Nanobody substitutions against an Smr domain-containing protein

The target was the Smr domain-containing protein from Candidatus Magasanikbacteria.

Target sequence: MNEALFLSLSHSNKIPTIDLHGSSGIVEALEKMEKELFSFSKRKDNFVKVIYGIGEGVLKERVVESVKNHPLIKSYHIGEDGFCIVEL

Starting nanobody, numbered sequentially along the chain: EVQLVESGGGLVQPGGSLRLSCAASGFYLRFFFISWVRQAPGKGLEWIGRIHSAVPIQYNPSLKSLVTISRDNSKNTLYLQMNSLRAEDTATYYCAREEIRKGSGWYSELAYWGQGTTVTVSS

Co-folded model of the target and the binder:
Amino acid sequence: MNEALFLSLSHSNKIPTIDLHGSSGIVEALEKMEKELFSFSKRKDNFVKVIYGIGEGVLKERVVESVKNHPLIKSYHIGEDGFCIVEL
Amino acid sequence: EVQLVESGGGLVQPGGSLRLSCAASGFYLRFFFISWVRQAPGKGLEWIGRIHSAVPIQYNPSLKSLVTISRDNSKNTLYLQMNSLRAEDTATYYCAREEIRKGSGWYSELAYWGQGTTVTVSS
Repeated sequence: MNEALFLSLSHSNKIPTIDLHGSSGIVEALEKMEKELFSFSKRKDNFVKVIYGIGEGVLKERVVESVKNHPLIKSYHIGEDGFCIVEL
Repeated sequence: EVQLVESGGGLVQPGGSLRLSCAASGFYLRFFFISWVRQAPGKGLEWIGRIHSAVPIQYNPSLKSLVTISRDNSKNTLYLQMNSLRAEDTATYYCAREEIRKGSGWYSELAYWGQGTTVTVSS
């Protein structure tokens, strides 16, 4: 995902959002993300914002690792403010 | 640290069945492609199949009738069920975690391997 597209999508309020930031654990967060990504892929949403927060970084690390290895994600870009944008 | 440990290998008679296990630690199996691969003595690697929770299980078409891959998420453990075993199924069996690279072209590689478990099919 190129930088210009990422910046545009980062400021958009028209793309769906997956908020993992209130999850009680890593497995719960990854399960939520997988379920919602599958749902959005069926609805032809091309881009999704995934929020994991700027806190301790453990949730970020695990979410980013899963995003990199997710077969339905075509591309992604990591934001600096506790989120990433993924292309389905 | 990412670790995979295979078990369940051993000696089995022709026509028999065997279930191999792959216990993972340091990550949650279901969120990655994990492959079963085997290597017969003096032969190259043969891909058996792979599993990821987001897609259907994929099998090597030449082995599909002989094997079943399954996963127990509560134990973070992968299984390979093998049936109607023959002498040519004698091999060291590995599980391996794939890593996907999403650059200008997609490809994957088997980045983390277990040490293998040996299956010998002999009367």

All structures and effects on binding described here were computed, and none was tested by experiment.

The first variant made the substitution W106I in the binder's CDR3, where the tryptophan had rested against target P71, I73 and K74. It ranked higher than the starting design and became the current lead. The isoleucine only grazed target K74, so the contacts did not explain the gain.

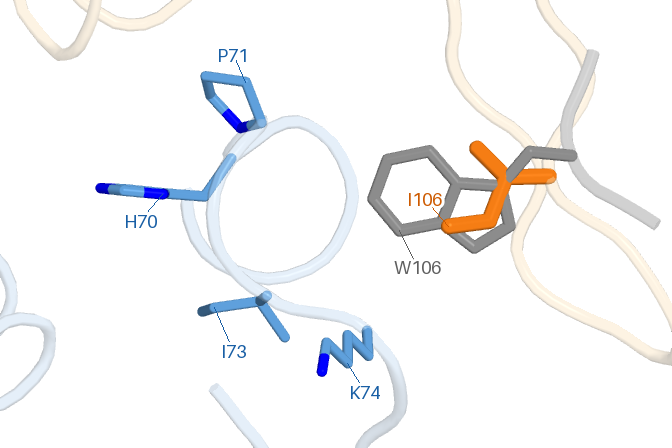
Binder W106I is shown with the old side chain in gray, the new one in orange, and target H70, P71, I73 and K74 in blue. Dashes in these pictures mark polar contacts in a single prediction; some don't hold up in repeat predictions, and the text doesn't count them.

G26L+Y28F+K102F+I106V was built on that lead. In CDR1, binder G26 had brushed target R62 and Y28 had covered target I26 and V27. In CDR3, K102 had hydrogen-bonded to the target backbone at V67, K68, H70 and I73 and lain against K68 and Y76, while binder I106 skimmed target K74. Predicted affinity fell sharply, and the variant was dropped. No reliable bound arrangement emerged. Phenylalanine cannot donate lysine's side-chain hydrogen bonds, a plausible cause that this combination did not isolate.

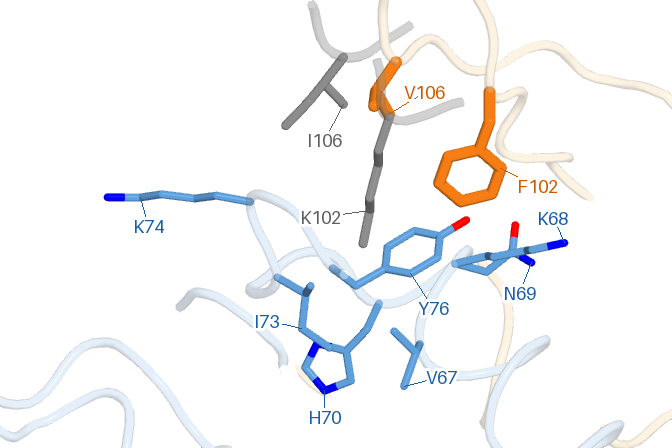
Binder K102F and I106V are overlaid on the lead's pose near target V67, K68, H70, I73 and K74.

The next variant was G26A+Y28T+V55T+E99D. Besides the same CDR1 positions, it changed binder V55 in CDR2, which had leaned on target P71, and E99 in CDR3, which had lightly touched target N69. It ranked far lower than the current lead and could not be placed on the target with confidence. Threonine may have been too short to replace the tyrosine ring over target I26 and V27, although the other substitutions could also have contributed.

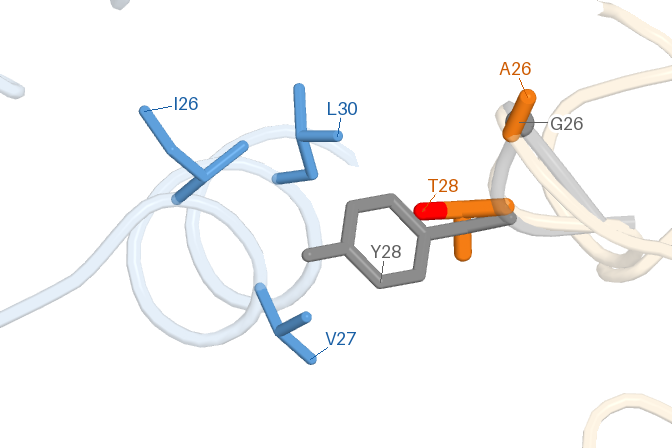
Binder Y28T and G26A are superimposed on the lead's pose beside target I26, V27 and L30.

R30L replaced a CDR1 arginine that had lain against target E31 and formed salt bridges with E31 and E34. The substitution was predicted to be severely damaging, and the lead was unchanged. The binder's position became uncertain. With its neighbors as they were, the loop probably depended on that charge pairing, which leucine could not supply.

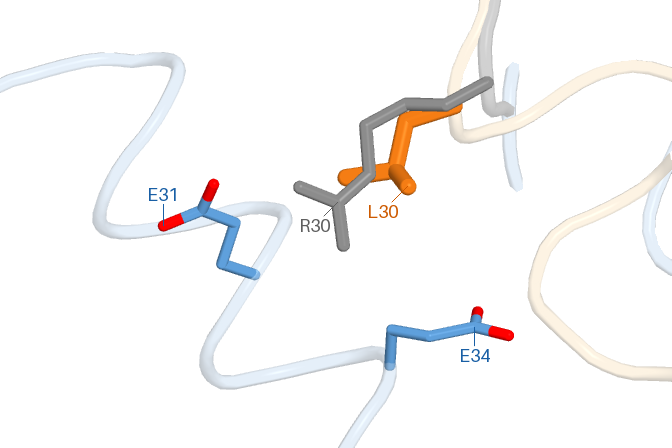
Binder R30L is shown with target E31 and E34.

I100V shortened a CDR3 residue that had both packed against target N69 and made a backbone hydrogen bond to it. Predicted affinity fell, so isoleucine stayed. Valine preserved both interactions, leaving no clear explanation in the contacts, though the smaller side chain may have buried less surface.

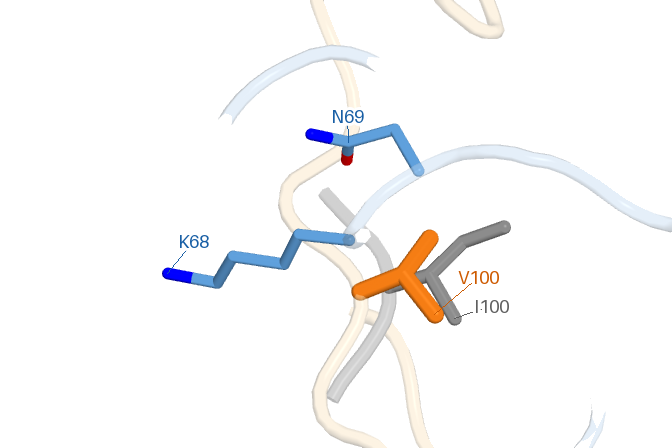
Binder I100V appears beside target K68 and N69.

G26W+S53F+R97H+K102W put rings into all three CDRs. Binder G26 and R97 had made glancing contact with target R62 and E65, respectively, S53 had hydrogen-bonded to target E34, and K102 had engaged the target backbone around H70. The variant ranked much lower, with no dependable model of the complex. Lost hydrogen bonds and added bulk were both reasonable explanations, and their effects could not be separated.

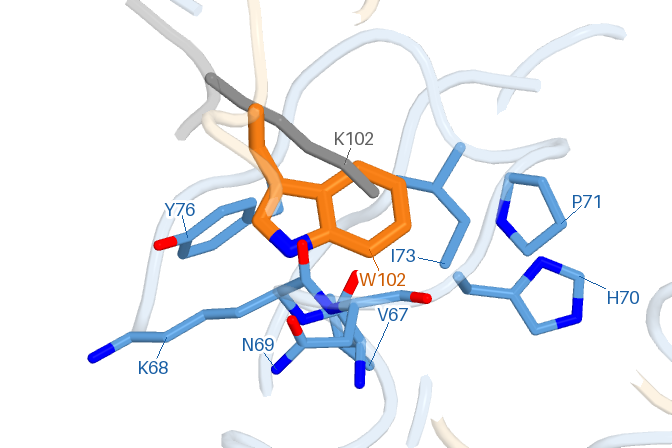
Binder K102W is laid onto the lead's pose among target V67, K68, H70, I73 and Y76.

F32Y added a hydroxyl to a CDR1 ring that had sat against target E65 and N69. It ranked lower and was not kept. The tyrosine retained that packing and gained a hydrogen bond to target E65, while binder F31 reached target S66. However, binder I100 lost its backbone hydrogen bond to target N69, and binder K102 lost its packing against target K68 and Y76. The new bond in CDR1 seemed to come at the expense of the fit of CDR3.

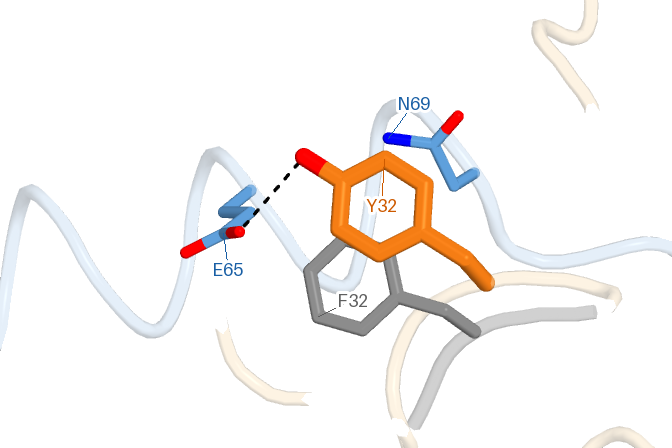
Binder F32Y is drawn with target E65 and N69.

F32Q exchanged the same ring, with its contacts to target E65 and N69, for a flexible amide. Predicted affinity fell steeply, and no trustworthy pose was obtained. Together with the tyrosine result, this suggested that the site preferred a flat, nonpolar side chain even though the target residues there were polar.

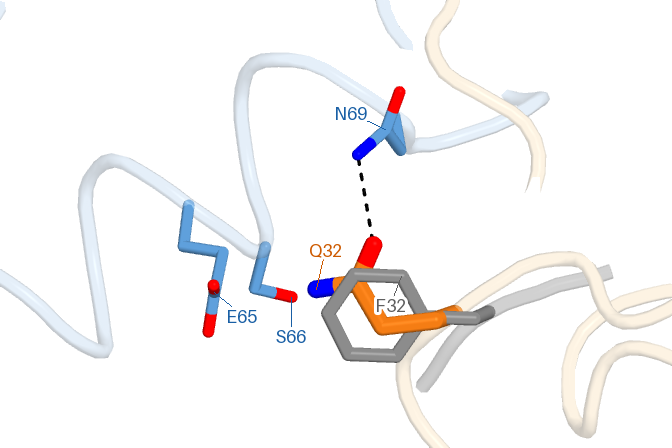
Binder F32Q is shown near target E65, S66 and N69.

A54L enlarged a CDR2 residue that had touched target P71. The change was predicted to be damaging, and alanine was retained. Leucine reached target E34, H70, P71 and L72, but binder H52 lost its hydrogen bond to the backbone of target N69, and binder V55 came away from target P71. The larger side chain probably made its contacts by displacing the rest of the loop.

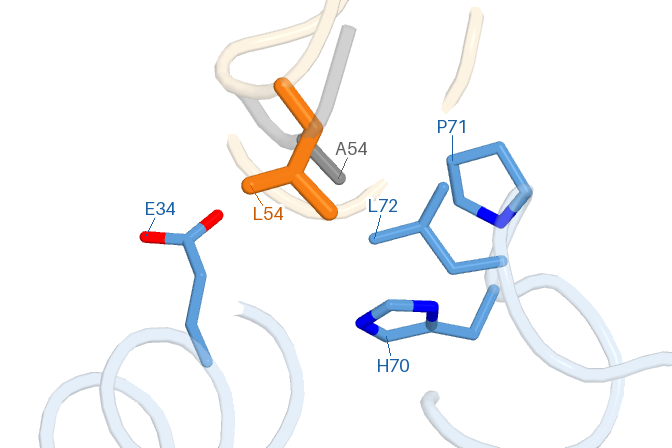
Binder A54L sits among target E34, H70, P71 and L72.

Y28D+F32H+F33L+S104G altered the CDR1 aromatics that had met target I26 and V27 (Y28), E65 and N69 (F32), and P71 (F33). Binder S104 in CDR3 had no persistent partner. The variant ranked far below the current lead, and its binding geometry was unresolved. Reduced hydrophobic packing across CDR1 was a likely cause, without pointing to any one substitution.

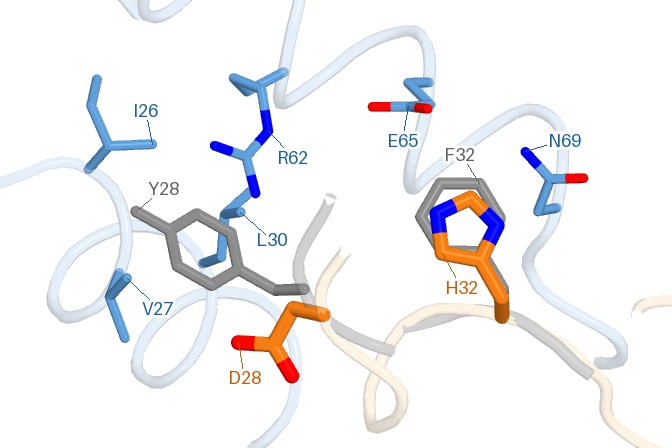
Binder F32H and Y28D are shown with target I26, V27, L30, R62, E65 and N69.

Y28D was then made alone, removing the binder ring that had covered target I26 and V27. It too was predicted to be severely damaging and gave no convincing complex. This substitution was therefore sufficient for a large loss, probably because a short, charged side chain suited that hydrophobic patch of helix poorly.

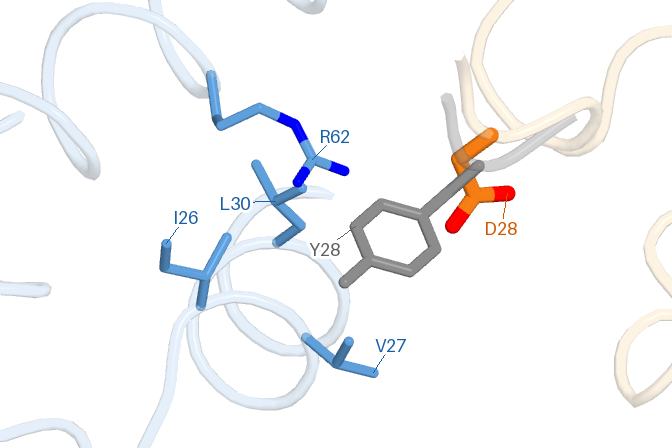
Binder Y28D is drawn beside target I26, V27, L30 and R62.

In F27E+R30Q+F31Y+E98H, the replaced CDR1 residues had brushed target R62 (F27), paired with target E31 and E34 (R30), and rested on target L30 and E34 (F31). Binder E98 in CDR3 had just reached target N69. Predicted affinity fell a long way, and the new contacts could not be assigned. Losing the salt bridges while making the neighboring residues more polar may have left CDR1 with little to hold it in place.

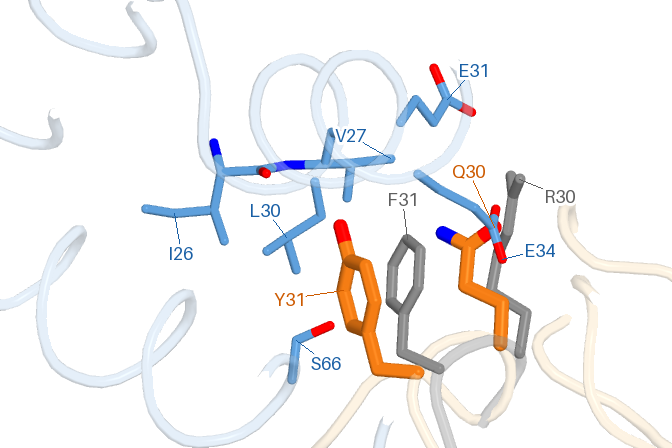
Binder F31Y and R30Q are overlaid on the lead's pose near target L30, E31, E34 and S66.

Y28I+V55M+I100V+I106W changed the binder residues facing target I26 and V27, P71, N69 and, marginally, K74, in that order. It ranked far lower and had no well-defined position on the target. I100V had already been unfavorable alone, and branched isoleucine may have been a poor substitute for the ring at binder position 28, but the share of each was unknown.

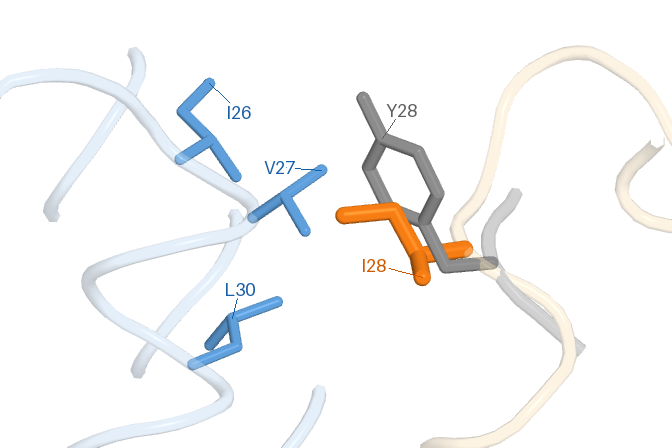
Binder Y28I appears with target I26, V27 and L30.

R30N+H52F+I100E+K102E replaced the binder arginine paired with target E31 and E34, along with CDR2 H52, which had bonded to the backbone of target N69 and touched P71. It also replaced binder I100 and K102, which had held target N69 and the surrounding backbone. The combination was predicted to be highly damaging, and no credible pose remained. Among several possible causes, glutamate at binder position 102 would have presented a negative charge to carbonyl oxygens that had accepted hydrogen bonds from lysine.

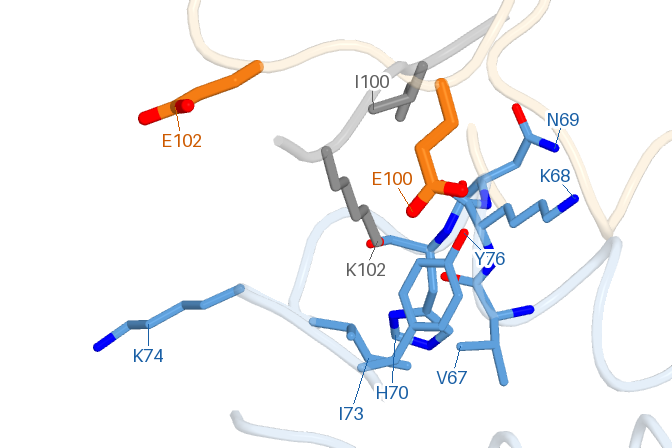
Binder K102E and I100E are superimposed on the lead's pose beside target V67, K68, N69, H70 and I73.

R30L+F31L+S104P+I106W was also made on the lead carrying only W106I. Binder R30 had formed salt bridges with target E31 and E34, F31 had lain on target L30 and E34, S104 had no lasting contact, and I106 had skimmed target K74. Predicted affinity rose greatly, and this variant became the current lead.

Binder L30 now packed against target L30 and E31, while binder L31 reached target L30, E34, R62 and S66. The restored W106 again covered target P71, I73 and K74, and binder P104 made no steady contact. Binder Y28 extended to target L30 and R62, and H52 to target H70. In exchange, CDR2 lost the hydrogen bonds from H52 and S53 and the packing of A54 against target P71.

Because R30L alone had been severely damaging, its effect evidently depended on the accompanying substitutions. Leucine at binder position 31 may have let CDR1 settle against the target helices so that hydrophobic packing replaced charge pairing, and proline may have stiffened CDR3. Neither idea was tested in isolation.

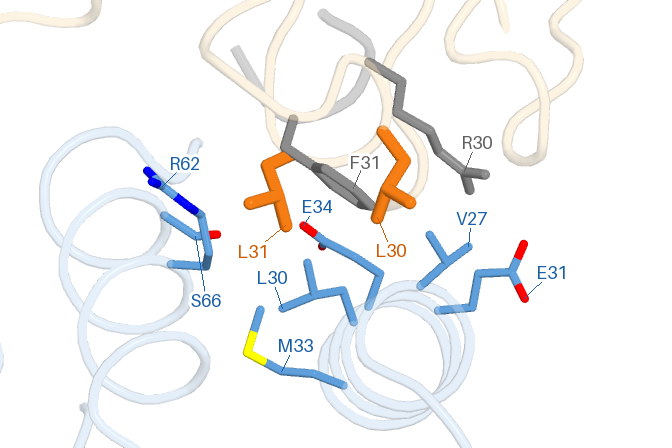
Binder F31L and R30L are shown with target L30, E31, E34, R62 and S66.

Y28D+L30R+L31F+F33W was made on this new lead. Binder Y28 had contacted target I26, V27, L30 and R62, the leucines had together covered target L30, E31, E34, R62 and S66, and binder F33 had rested on target P71. The variant ranked far lower and was discarded, with no reliable placement on the target. Y28D could have accounted for this, given its earlier effect, so the result did not establish the value of the leucines.

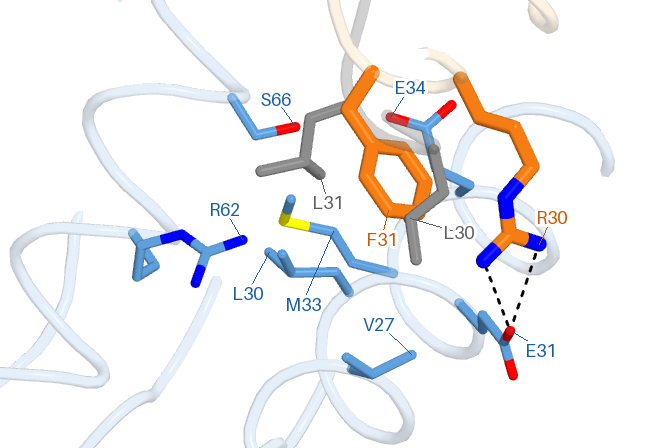
Binder L31F and L30R are drawn near target L30, E31, E34, R62 and S66.

The best design overall was the starting nanobody with R30L+F31L+S104P, position 106 having returned to tryptophan. It ranked far higher than the start, and its interface was predicted with moderate confidence.

Final sequence: EVQLVESGGGLVQPGGSLRLSCAASGFYLLLFFISWVRQAPGKGLEWIGRIHSAVPIQYNPSLKSLVTISRDNSKNTLYLQMNSLRAEDTATYYCAREEIRKGPGWYSELAYWGQGTTVTVSS

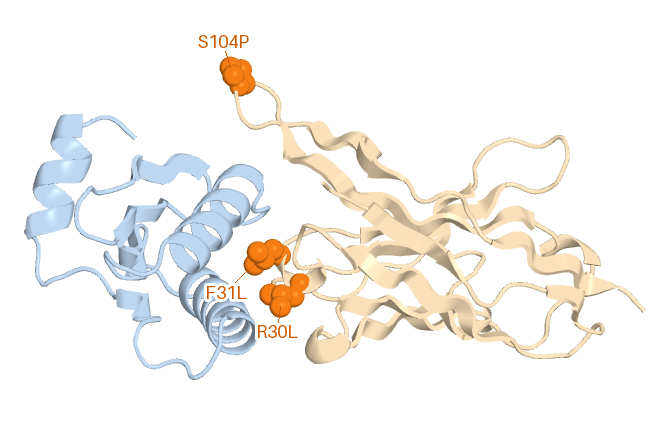
The whole final complex is shown with the target in pale blue, the binder in pale orange, and the side chains changed by R30L+F31L+S104P as orange spheres.

Taken together, the predictions favored a largely hydrophobic CDR1 against the target helices. That meant tyrosine at binder position 28 over target I26 and V27, leucines at 30 and 31 around target L30, and phenylalanine at 32 against target E65 and N69. The leucines were supported only as a set with binder P104 and W106; in the earlier lead, arginine was much preferred at position 30.

Around the target loop containing H70 and P71, the favored design used binder F33 and H52 for ring packing, a small residue at 54, and isoleucine at 100 against target N69. Binder K102 donated hydrogen bonds to the target backbone and appeared worth keeping, although it was never substituted alone. Further hydrogen bonds joined binder E99 to target N69 and framework N73 to target E31. Position 106 was less settled, since isoleucine was predicted to be advantageous at the start while the best design carried tryptophan.

The predictions argued against aspartate at binder position 28, glutamine or tyrosine at 32, leucine at 54 and valine at 100. They also disfavored gaining a local contact at the cost of those made by neighboring residues or another loop.